The starting design is a 63-residue minibinder that lays its N-terminal loop and first helix against a VOC family protein from Streptomyces.

Target sequence: MSILKTYARLYADSVEQALPLLQQLTGSAEPDLRFTDGEVELVGIGDFLLFAGPPEERAKHMHASATVVVADLDDLTETLIAGGAVITEAATPAPTGRYLYARHVGGPEVEYVEWTPDLVQRIISQ

Starting binder sequence: DMFKGVEFPGFTKEEIINIIFYVFKYYYEANYPEEVEGMSEEEFEEMLRELAEEEYEKYFANQ

Computed backbone of the complex, before any changes:
């Protein structure tokens, strides 16, 4: 199992409001990723993952403390369960590959994502 | 419809089709395992490639 990248999750009303400061702070002119889940836009820039949209819709994403990109979700799942974590949402396809949610001992919940090979190549291996 | 509103800035056509290919692979393996088992690996990959090319044309070719 290998952690490739960890995102800090941020929430805002719109990408337009939030992105300029993140560009300045990270020194990145452009996001690495941008896509929509319903009315929520997800934007990856530096080590931030921004969830922007109506409060009710973005609140559905606020239960997780982090988004962690890994090389292999199946290997990760074995490690998580052996360590006492509970899978709260099973592996589910998404436009970047697949994700799951797990609750760690003590309560924090984390989204774990396995990206498709081309995304790993482009964003991690560049 | 999974790729509606999705952008991969700076990615090539080939890269985007490969992303879609793997996402559809995960989708079919999760939701239709018996149908996948009934195909050879070659048949499954050919189906996925055709689906991925159609999805690319639908959501990405006009960008």
């Amino acid at each position: 199992m290998s952690i490739l990248k960890t995102y800090a999750r941020l929430y805002a009303d719109s990408v337009e409001q939030a992105l300029p400061l993140l560009q300045q702070l990270t020194g990145s002119a452009e996001p690495d990723l941008r896509f929509t889940d319903g009315e929520v836009e997800l934007v990856g820039i530096g080590d931030f993952l921004l969830f922007a949209g109506p409060p009710e819709e973005r609140a559905k994403h606020m239960h997780a403390s982090a988004t962690v990109v890994v090389a292999d979700l199946d290997d990760l799942t074995e490690t998580l369960i052996a360590g006492g974590a509970v899978i709260t949402e099973a592996a589910t396809p998404a436009p970047t590959g697949r994700y799951l949610y797990a609750r760690h001992v003590g309560g924090p919940e984390v989204e774990y994502v396995e990206w498709t090979p081309d995304l790993v190549q482009r964003i991690i291996s560049q | 419809d999974m790729f509606k509103g999705v952008e991969f800035p700076g990615f090539t056509k080939e890269e985007i089709i490969n992303i879609i290919f793997y996402v559809f692979k995960y989708y079919y393996e999760a939701n239709y395992p018996e149908e996948v088992e009934g195909m050879s690996e070659e048949e499954f990959e050919e189906m996925l490639r055709e689906l991925a090319e159609e999805e690319y044309e639908k959501y990405f070719a006009n960008q």

Structures and binding changes alike come from computation, and nothing here has been measured in the lab.

In the binder's loop, M2, F3 and V6 gather around the target's P95, and E7 makes a backbone hydrogen bond with the target's R34. Binder F8 and F11 meet L119 on a target helix, whose R122 forms a salt bridge with binder E15. Along the binder's first helix, N18, I19 and Y22 cover the target's T116 to L119, while V23, Y26 and Y27 follow its P93 to R98. Each mutant is made from the working design, the best so far, and compared with it.

If the binder is changed by I19K/Y22N, it is predicted to bind much less strongly. Binder I19 rests against the target's D118 and L119, and Y22 against T116 and P117, but the mutant has no reliable placement. A charge and a small amide probably substitute poorly for these broad nonpolar surfaces, though their effects cannot be separated.

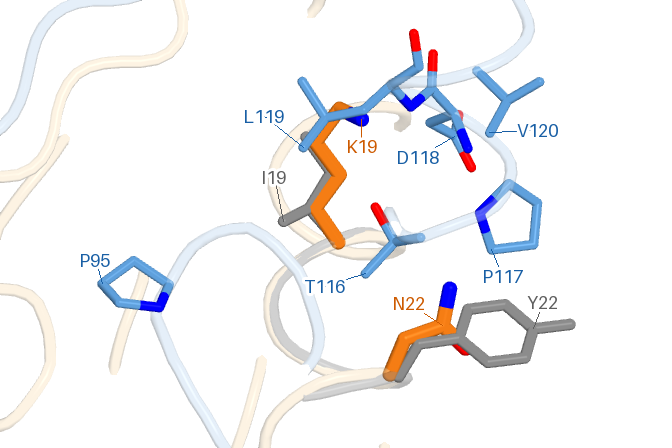
I19K/Y22N is laid onto the earlier pose near target T116 to L119, with old side chains gray, new ones orange and target residues blue. Each close-up shows one of several predicted models, with close polar atoms joined by dashes; the text counts only contacts that most of the models share.

Predicted affinity following F8L/A30F turns out higher. Binder F8 lies against the target's L33 and L119, whereas L8 only grazes L119. Meanwhile position 30, which has no consistent contact as alanine, now reaches the target's T92 and P93. Aromatic rings sit well against proline, so F30 is a plausible source of the gain, but neither change is tested alone. This mutant becomes the working design.

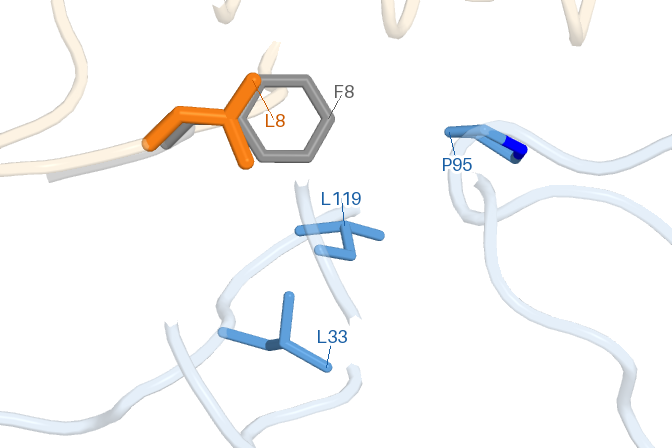
F8L is shown with target L33, P95 and L119.

With the working design as reference, computed affinity following E15R/F30W decreases sharply. The model cannot settle on a pose. Arginine at binder position 15 would turn the salt bridge with target R122 into a repulsion, even though it suits the neighboring D118. Tryptophan may also be too large for the place F30 occupies on the target's T92 and P93.

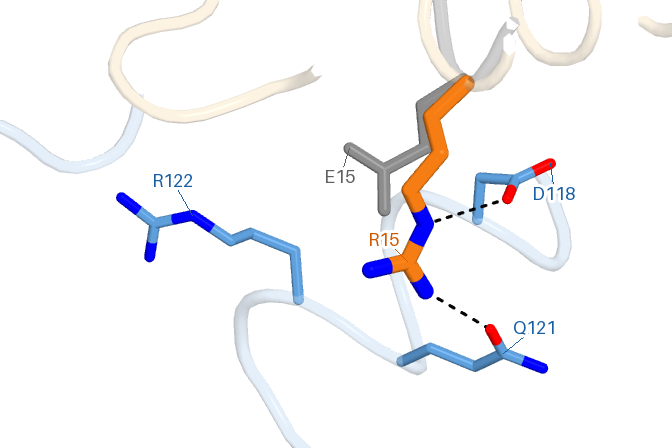
E15R is shown with target D118, Q121 and R122.

For the E15R/Y22K mutant, the modelled strength of binding shrinks drastically. Again there is no dependable pose. Besides reversing the charge opposite target R122, this replaces the ring covering target T116 and P117 with a flexible, charged chain. Two setbacks sharing E15R suggest that the acid matters, although each has a second possible cause.

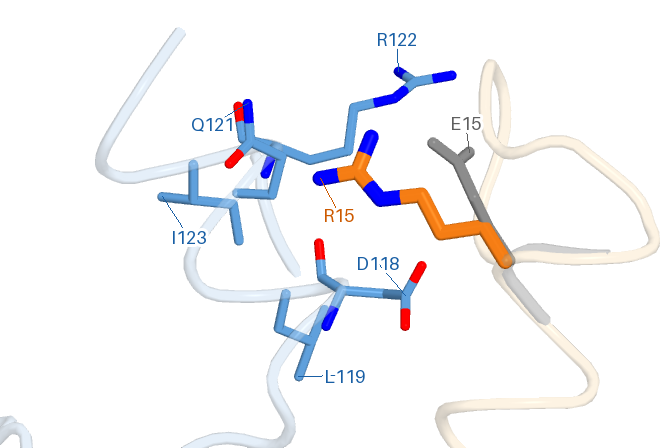
E15R is laid onto the earlier pose beside target D118, L119 and R122.

If we introduce F11Q/Y26H, we can expect far looser binding. Binder F11 lies across the target's L119 and R122, and Y26 across G97 and R98, and the mutant cannot be placed with any certainty. An aromatic face can cover both a leucine and the hydrocarbon stem of an arginine, a job that glutamine probably does poorly. The smaller, more polar histidine may add to the loss.

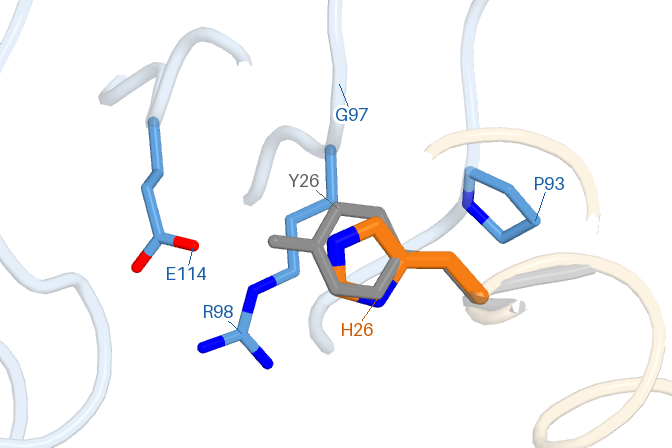
Y26H is shown with target P93, G97, R98 and E114.

Changed by Y26L/Y27F, the binder is predicted to hold the target about as strongly as before. Binder L26 keeps the contacts with target G97 and R98 and adds P93, while F27 only brushes the P93 that Y27 leans on. Elsewhere, binder E7 settles against target R34, and binder V23 loses target A94. Position 26 can apparently manage without a ring or hydroxyl in this setting. With no clear gain, the working design keeps both tyrosines.

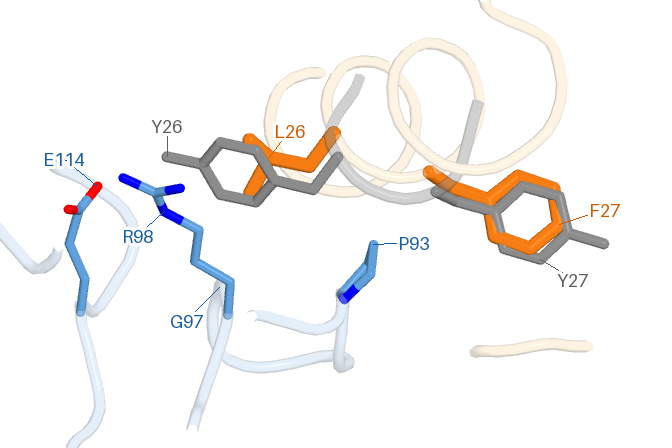
Y26L/Y27F is shown with target P93, G97, R98 and E114.

Computed affinity following M2Q/F11L turns out much lower. No convincing complex forms. Glutamine puts a polar group where binder M2 covers the target's A94 and P95. Leucine keeps position 11 hydrophobic but lacks the flat face that F11 presents to target L119 and R122, so hydrophobicity alone may not be enough there.

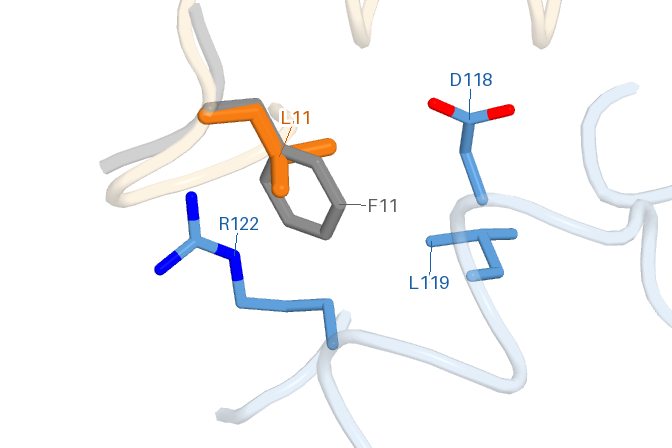
F11L is shown with target D118, L119 and R122.

Predicted affinity following Y27I/L48A increases over that of the working design. Binder I27 sits on target P93 as the tyrosine does, and position 48, in the binder's third helix, has no lasting target contact before or after. Further away, binder N18 gains a hydrogen bond and packing with target D118, while binder V23 loses target A94. The binder may be seating itself a little differently, but the contacts do not say which change is responsible. Both are carried forward.

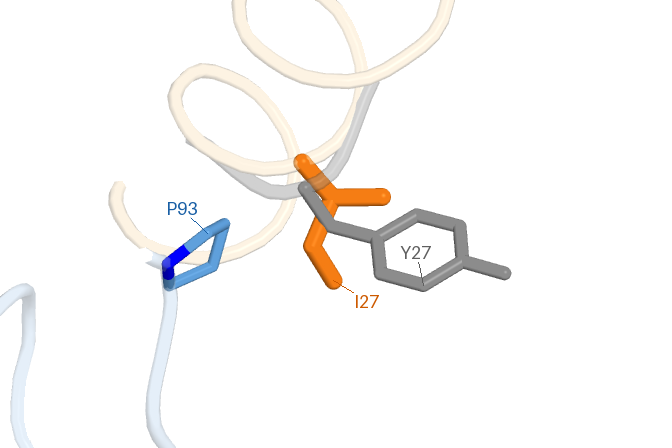
Y27I is shown with target P93.

For the V23L mutant, the expected strength of binding shrinks severely. Binder V23 rests on target P95, and leucine leaves the model without a trustworthy pose. Since this is a single change between hydrophobic residues, shape is the likely problem: the longer side chain may hold the helix away from the target's loop.

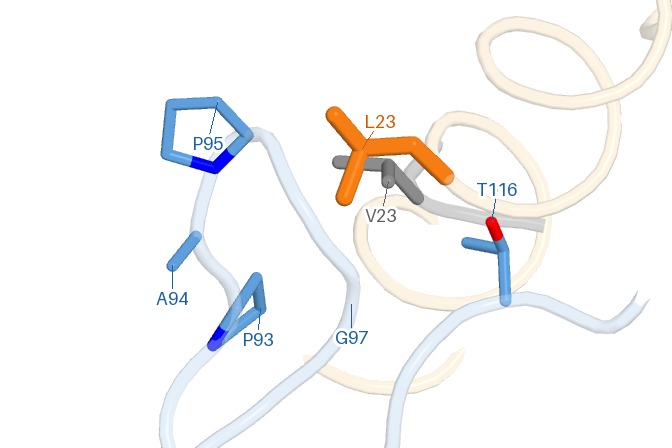
V23L is shown with target P93, A94, P95, G97 and T116.

If we introduce M2L/I19V, the model gives looser binding. Binder L2 keeps the target's A94 and P95 but gives up P93. Binder I19 fits against target T116, D118 and L119, whereas V19, one carbon smaller, makes only glancing contact with these and P95. The pose survives, and the thinner packing at both sites probably explains the decline.

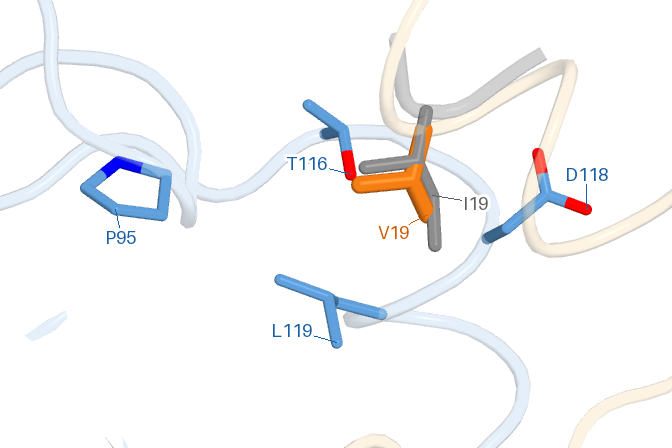
I19V is shown with target P95, T116, D118 and L119.

If the binder carries F11M/I27P, it is expected to bind far less strongly. Its position on the target becomes uncertain. Methionine offers the target's L119 and R122 a flexible chain in place of a ring. Proline, which has no backbone NH to donate, probably also distorts the binder's helix where I27 meets target P93, so the loss cannot be assigned to position 11 alone.

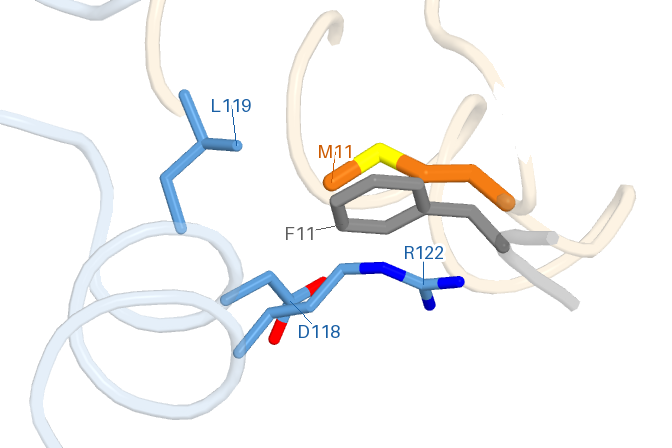
F11M is shown with target D118, L119 and R122.

Modelled affinity following I19P turns out far lower. The binder's fit against target T116, D118 and L119 gives way to no reliable pose. Proline likely both shortens the side chain's reach and disturbs the helix. Together with the lysine and valine mutants, this suggests that position 19 needs a full-sized hydrophobic side chain on a regular helical backbone.

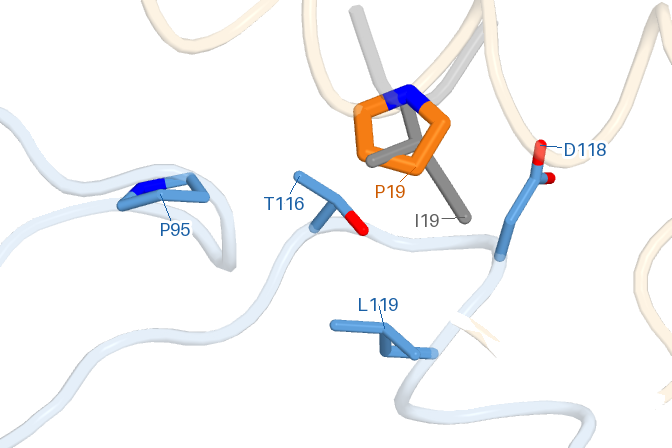
I19P is shown with target P95, T116, D118 and L119.

Against the working design, predicted affinity following F11R/Y26L decreases steeply. The model finds no secure placement. Binder R11 would bring a positive charge up to target R122, and L26 cannot make the hydrogen bond to target E114 that Y26 makes in this design, alongside its packing on P93, G97 and R98. Because L26 is tolerated earlier, suspicion falls mainly on R11, though the neighboring position 27 now differs.

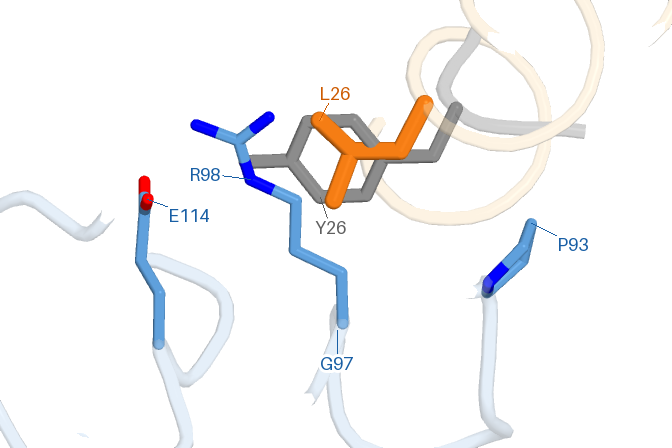
Y26L is laid onto the earlier pose beside target P93, G97, R98 and E114.

For the N18L mutant, the computed strength of binding shrinks greatly. Binder L18 still touches target D118 but cannot donate the hydrogen bond that N18 does. Binder E15 also loses its contact with D118, and even relief from that like-charge pairing does not compensate. The likely lesson is that this carboxylate needs a polar partner and is costly to cover with hydrocarbon.

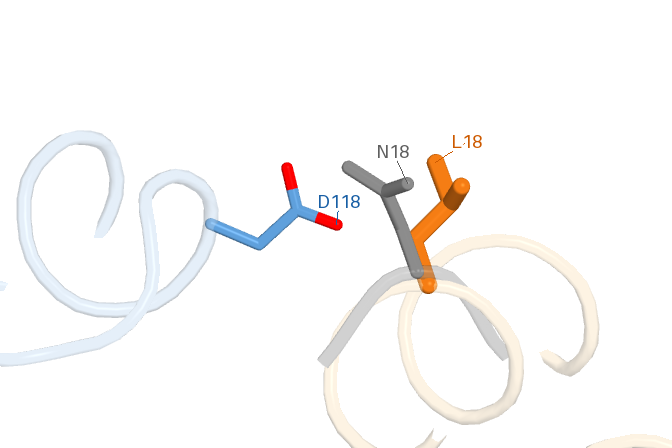
N18L is shown with target D118.

If we introduce V6A, what the model predicts is tighter binding. Binder V6 lies on target P95, whereas A6 lies on target F35. Binder F3 and L8 also gain contact with F35, and F11 reaches target I123. Trimming one side chain seems to let the whole loop settle more closely, so that its neighbors do more of the work. This mutant becomes the working design.

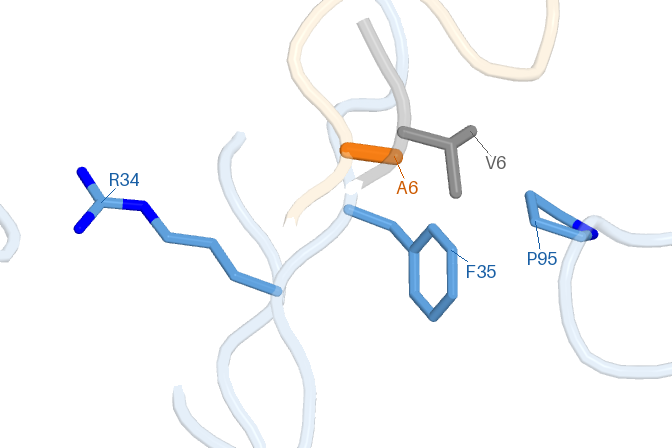
V6A is shown with target R34, F35 and P95.

Changed by P9A/F30L, the binder is predicted to bind much less strongly. No dependable pose remains. Binder P9 only skims the target's E30, P31 and D32, but its rigidity may shape the loop. Leucine removes the ring lying on target T92 and P93. The starting design holds a pose with only alanine at position 30, so that lost contact may not be the whole explanation.

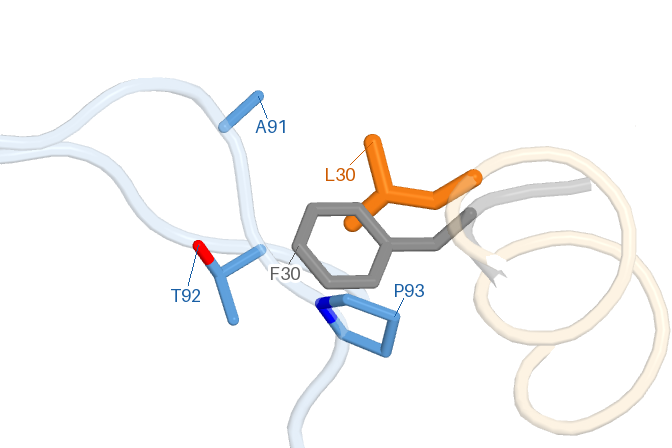
F30L is laid onto the earlier pose beside target A91, T92 and P93.

Expected affinity following G5A turns out far lower. Binder G5 makes only faint contact with the target's R34 and T36, yet one added methyl leaves the complex without a reliable pose. The contacts do not explain so large an effect. Glycine may allow a backbone turn that alanine resists, or there may be no room for a side chain.

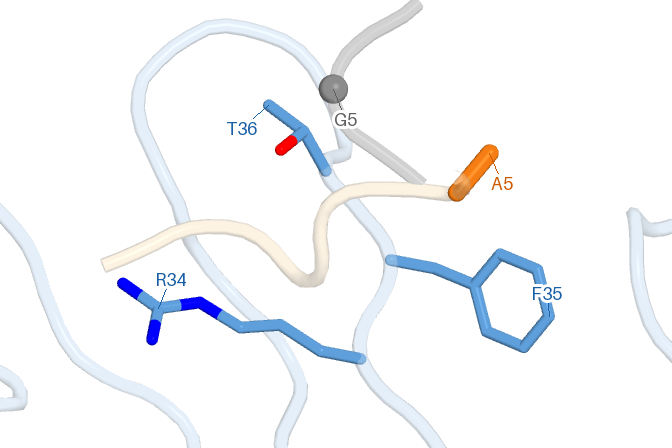
G5A is shown with target R34, F35 and T36.

The best design overall is V6A/F8L/Y27I/A30F/L48A, which has a confidently modelled interface and is predicted to bind far more strongly than the start.

Final binder sequence: DMFKGAELPGFTKEEIINIIFYVFKYIYEFNYPEEVEGMSEEEFEEMARELAEEEYEKYFANQ

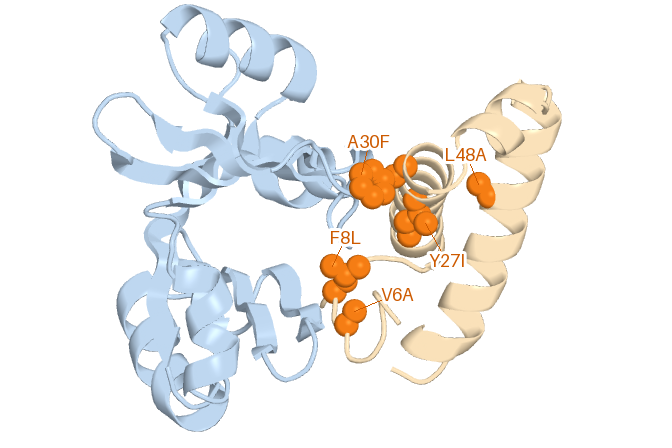
The final complex shows the target in pale blue, the binder in pale orange and the side chains that differ from the start as orange spheres.

At the target's helix from P117 to I123, the predictions favor a mix of close packing and specific polar partners. Binder F11 covers L119, R122 and I123, I19 fits against D118 and L119, and Y22 lies over T116 and P117. Binder N18 donates a hydrogen bond to D118, and E15 pairs with R122. The case for N18 and I19 includes single changes, while that for F11, E15 and Y22 rests on paired ones.

Along the target's P93 to R98, they favor nonpolar surfaces of the right size: methionine at binder position 2, a compact valine at 23, tyrosine or possibly leucine at 26, isoleucine at 27 and phenylalanine at 30. Near the target's L33 to F35, they favor small residues at binder positions 5 and 6, with F3 and L8 packing on F35 and the backbone of E7 bonded to R34. They argue against positive charge facing target R122, hydrocarbon in place of the hydrogen bond to target D118, proline within the contact helix, and added bulk at binder positions 5, 6 and 23.